User: A lone tryptophan sits on a strand in the site I'm studying on nicotinamide riboside kinase 2 isoform X1, from Planococcus citri.

The target is: MSSWIVVGFGGVTCGGKTTISNELHKMIPNSVIIHQDDYFHPMGSEVLEYIEEVQHYNWDTVTAIDSERMINDVKQIISCKSHGDGGVLIVEGTLVLHIEQLRRLCDFKYYLTLPYTISKQRRCRKNYEIPDPPLNFDKIVWPAYLRHTEQLEQLDSTIRFVDTNDNDESTVIRNIMSDLSSVRTFNTPSNR

The starting minibinder is: QAADIELSDDDRELAQVLRRLRARNPSAEFDGNAESLFKLIFGRPFDPDSEADRAFYERYFLQ

Co-folded model of the target and the binder:
């Protein structure tokens, strides 16, 4: 029914999800981006787990995300008609693909990976409003990423795993645009 | 047609959904711009020289 193409980006922290999504948005004028970072439960929520060893909340789990609100927002967009061949909805976030209802809505699914040392270096250089505690990356972020990656490898064979350390940004973007161009959603009500 | 814009029910619905999403997600920029939004809603580019286009964008997406 939907005239929208939905593209999901998951993956490693600081792996380029937001950067690649923004470049795709510039190249696809009829696109919208939804950022999972806008859907975390607020501090003080009962569902958030505090990790005493790290003195930090566990933000790297699906239960930290208000998935119902995110799913509903995605559904509201794609239920609208848009002009021509329709719009492109880009949904990006570390755990987008781990939320089954979001994953099922994606026409294309990309999971970005990095080696440990590159991911840690980029995370440490990032200018956060509240800096990570010293143990956060090694005790929470990276172990969660490893578990999440293993889960997806066994869950959905249509997910494209992309090592963004081995592939430059322009090559990744070109390959994604090629994937999008290979599929046209011609919404005819009749079966041929 | 940009000037004195009348929206179909479908175009109005999409514009209202996008406006609400932008308002609810203030901590990260909703990455629509006038060109992208006009292509989505009207199927044509935003005209920066059009007072009607600028007024529509301000009314629906900057307030």

Advisor: All structures and binding effects here are computed, with no experimental test. Each mutant is compared with the parent, the best design so far.

User: Binder L21, on helix 1, lies against target D73. Do you think L21Q pushes affinity up or down?

Advisor: Down, by prediction. No reliable pose emerges, perhaps because this spot prefers a nonpolar side chain.

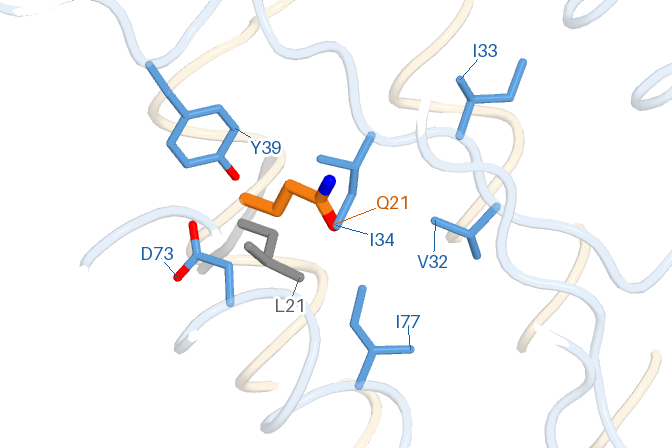
L21Q overlaid on the parent's pose near target I34 and D73, with the old side chain gray, the new orange and target residues blue. The close-ups each come from a single predicted structure, whose polar contacts are dashed; the text goes by what most predictions agree on, which may be fewer bonds.

User: Binder V17 nestles against target Q76, I77 and C80. Would I regret ordering V17F?

Advisor: Probably; predicted binding weakens and the pose becomes uncertain. The ring may be too bulky between the two helices.

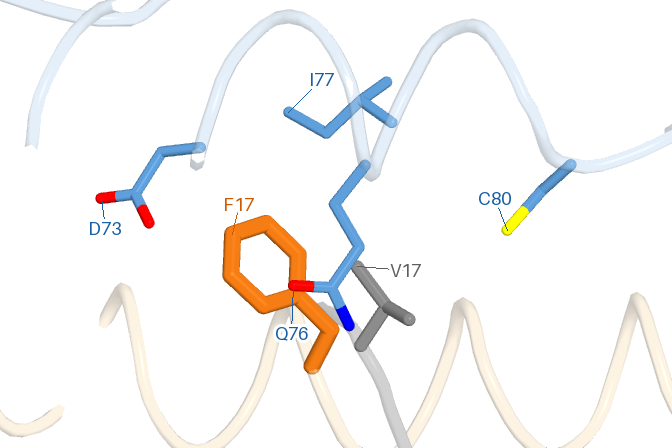
V17F beside target Q76, I77 and C80.

User: Binder loop residue N25 touches target D38. True or false: N25H boosts affinity.

Advisor: False; modeled affinity falls. With no dependable pose, the cause is unclear.

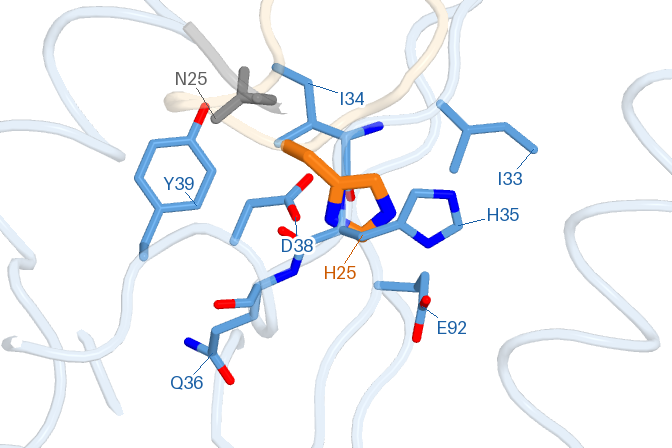
N25H overlaid on the parent's pose near target H35 and D38.

User: Binder L18 rests on target V32. Is L18F harmful or helpful?

Advisor: Roughly neutral, the prediction says. The ring also reaches target I77 without evident benefit, so leucine stays.

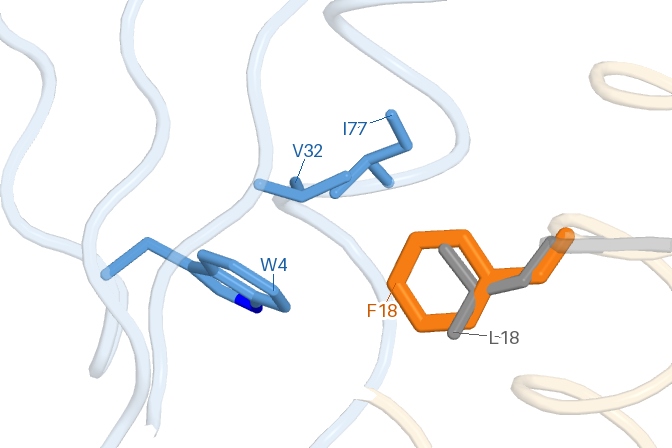
L18F with target W4, V32 and I77.

User: Binder E13 leans on target C80. Which way does E13I move affinity?

Advisor: Up, as modeled, so it enters the parent. Isoleucine touches target Q76 and C80, and binder L14 gains target I77. An uncharged residue may suit cysteine's rather nonpolar surface better.

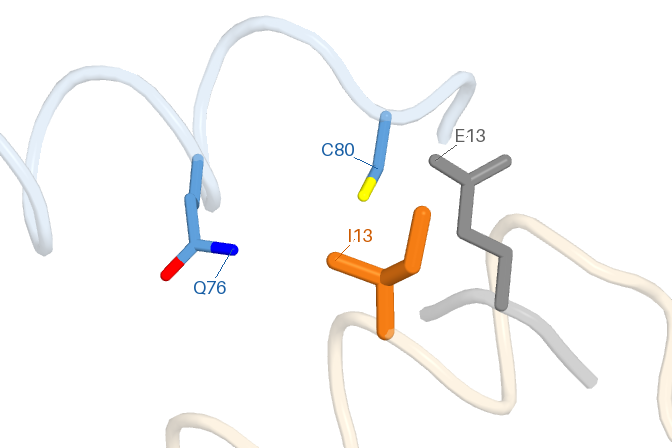
E13I beside target Q76 and C80.

User: With binder I13 on target Q76 and C80, is I13A an order I'd regret?

Advisor: Not really; expected binding is about level, though I13 stays. Alanine only grazes C80, suggesting that losing glutamate mattered more than adding bulk.

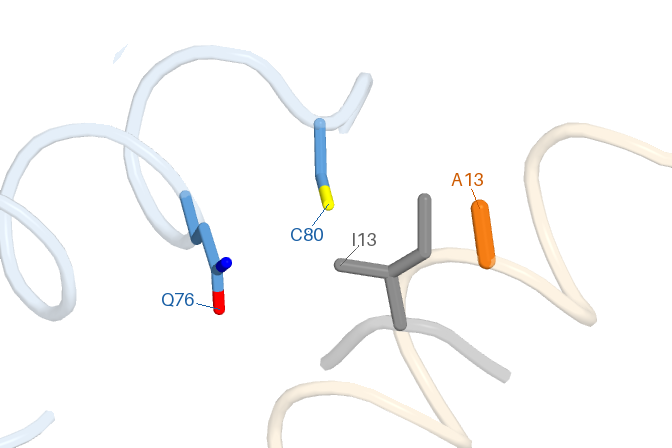
I13A beside target Q76 and C80.

User: On binder helix 2, G32 skims target H25, and S36 hydrogen-bonds to the backbone of target P29 and S31. True or false: G32R/S36N raises affinity.

Advisor: True in the prediction, and both carry forward. R32 lies against target H25 and K26, despite the lysine's like charge. N36 keeps the backbone bonds and rests on P29. Broader coverage may help, but the credit can't be divided.

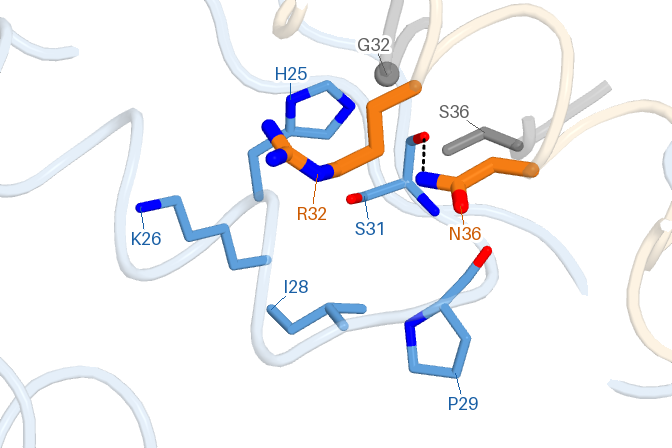
G32R/S36N with target H25, K26, P29 and S31.

User: Binder D10 bonds to target K81's backbone, and binder N25 touches target D38. Binder R24 salt-bridges target D73 and hydrogen-bonds to target Y39. Does D10W/R24I/N25K harm or help?

Advisor: It's predicted to do great harm, leaving no credible pose. Losing the polar bonds of D10 and R24 could explain it, though no substitution is isolated.

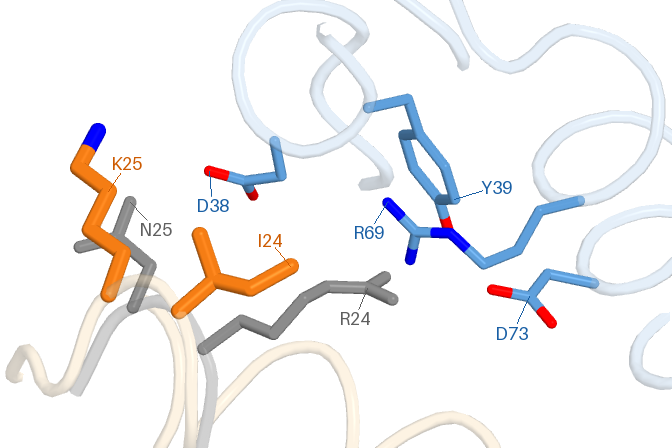
R24I and N25K near target D38, Y39, R69 and D73.

User: Binder K39 just brushes target P29, and R59, on helix 3, makes no lasting contact. What's your view of K39Y/R59H: up or down?

Advisor: Up, computationally, and both are kept. Binder Y39 covers target P29 and N30, while H59 remains off the interface. Aromatic rings pair well with proline, making tyrosine the likelier, unproven, contributor.

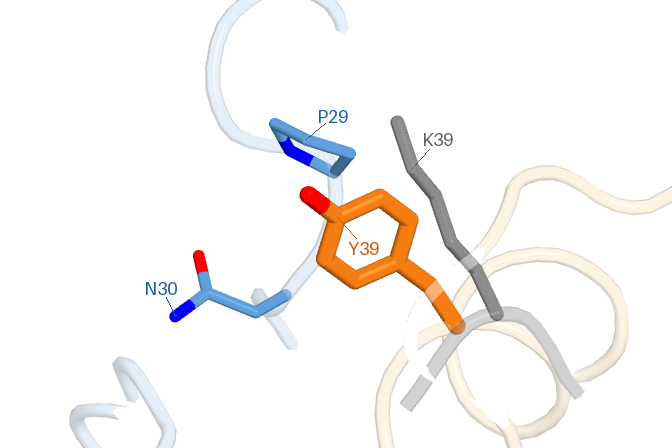
K39Y beside target P29 and N30.

User: Binder I13 touches target Q76 and C80, while binder N36 hydrogen-bonds to target H25, I28 and S31. Would I be sorry to order I13L/N36T?

Advisor: Probably; computed binding worsens. Leucine loses Q76, and threonine keeps only the bond to S31's backbone. Since alanine was tolerated at 13, I suspect the shorter polar reach at 36.

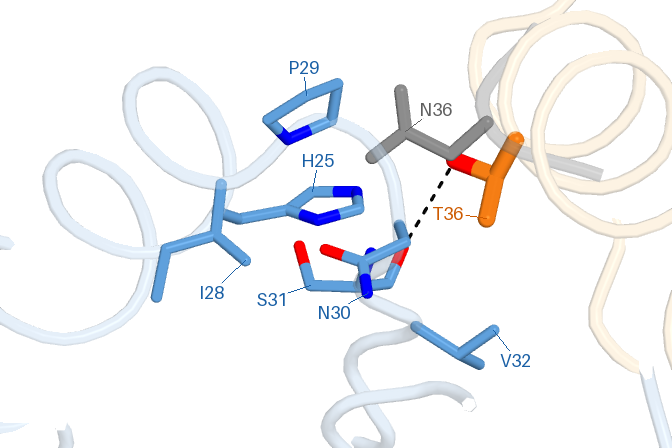
N36T among target H25, I28, N30 and S31.

User: Binder L14 sits against target W4, I77 and C80, and binder Y39 against target P29 and N30. True or false: L14K/Y39H strengthens binding.

Advisor: False; predicted affinity drops sharply. Lysine loses C80 and histidine loses N30. Putting a charge into the greasy patch by the tryptophan is plausibly the larger cost.

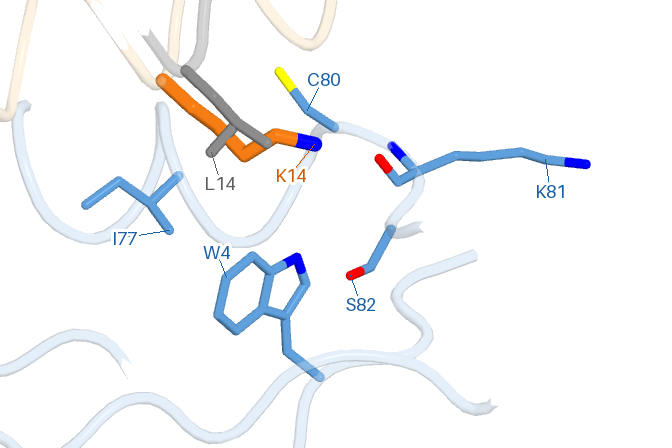
L14K near target W4, I77 and C80.

User: Binder L18 contacts target V32, and binder I41's backbone bonds to target H83. Is L18F/I41L damaging or useful?

Advisor: Damaging, in the model. Phenylalanine still meets V32, but L41 scarcely reaches H83. L18F alone was neutral in an earlier parent, which points tentatively to I41L.

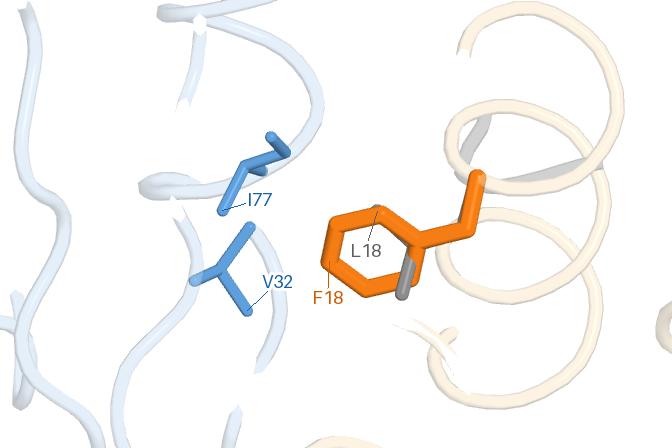
L18F with target V32 and I77.

User: Binder D10 bonds to target K81's backbone, and binder N36 to target H25, I28 and S31. Would D10M/N36F send affinity up or down?

Advisor: Far down, by prediction, with no trustworthy pose. Neither replacement side chain can make those hydrogen bonds, a likely reason.

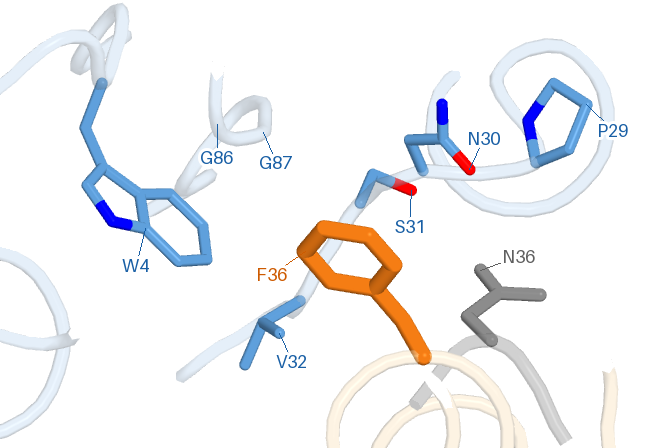
N36F near target W4, P29, N30 and S31.

User: Binder L40, on helix 2, touches target W4 and N30. Might I regret L40M?

Advisor: No, modeled binding improves, and it joins the parent. Methionine keeps both contacts and adds target S82 and H83. Its longer, flexible chain seems to fit between tryptophan and loop, even as binder I41's bond to H83 disappears.

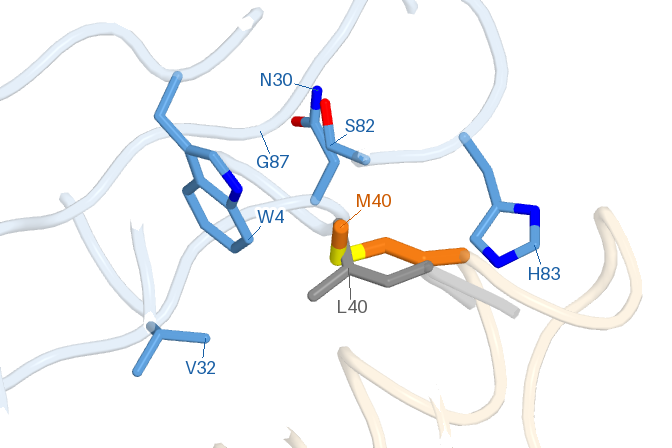
L40M among target W4, N30, S82 and H83.

User: Binder M40 now spans those residues, and binder N36 still bonds to target H25, I28 and S31. True or false: N36I/M40Q increases affinity.

Advisor: False; expected affinity declines. Isoleucine trades hydrogen bonds for packing around target W4 and V32, while glutamine leaves W4 and bonds to S82 and H83. Apparently this reversed arrangement of polar and nonpolar groups fits less well.

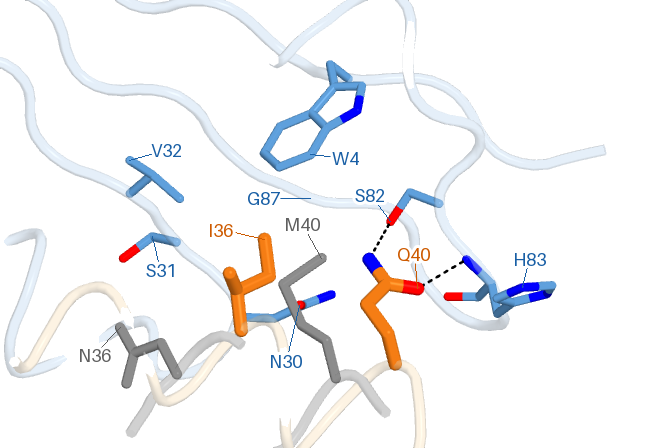
N36I/M40Q near target W4, S31, V32, S82 and H83.

User: Binder L21 now rests on target I34, while binder Q1 and N25 have no persistent contacts. Is Q1S/L21M/N25R harmful or helpful?

Advisor: Helpful, as predicted, and all three are kept. M21 stays on I34, S1 makes no steady contact, and R25 lies against target H35 and salt-bridges target D38. That charge pair is a plausible cause, though untested alone.

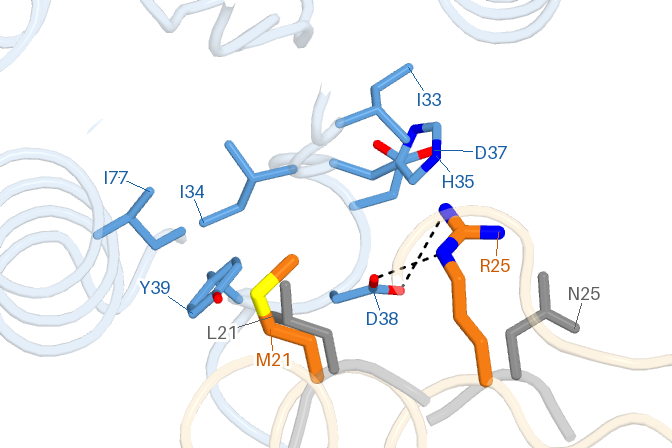
L21M and N25R with target I34, H35 and D38.

User: Which design comes out best?

Advisor: This last mutant, predicted to bind far better than the start: SAADIELSDDDRILAQVLRRMRARRPSAEFDRNAENLFYMIFGRPFDPDSEADRAFYEHYFLQ

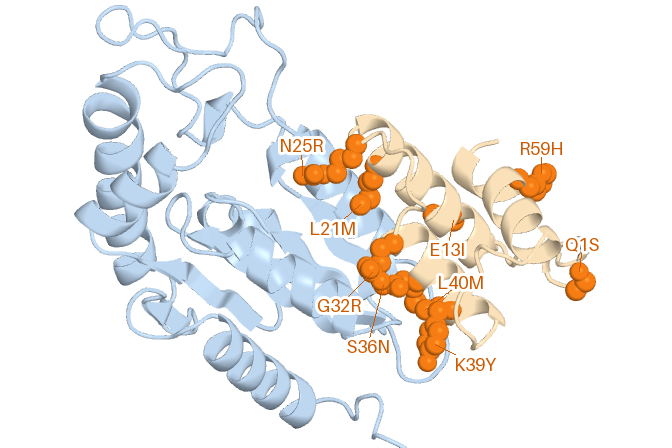
The final complex, with the target pale blue, the binder pale orange and side chains differing from the start as orange spheres.

User: So what does this target want from a binder?

Advisor: The predictions favor a nonpolar center: binder L14 and M40 on target W4, a compact V17 against target I77, L18 on target V32, and leucine or methionine at 21 by target I34. Binder position 13 does well with isoleucine or alanine.

Around that center, they favor binder R20, R24 and R25 facing target D73 and D38, and binder D10 and N36 bonding to the target backbone. Binder R32 by target H25 and binder Y39 on target P29 also feature, though each arrived with another substitution.

They argue against phenylalanine at binder position 17 and glutamine at 21, and against histidine at 25. With less certainty, since these came in combinations, they disfavor a charge at 14, glutamine at 40, leucine at 41, and replacing D10, R24 or N36.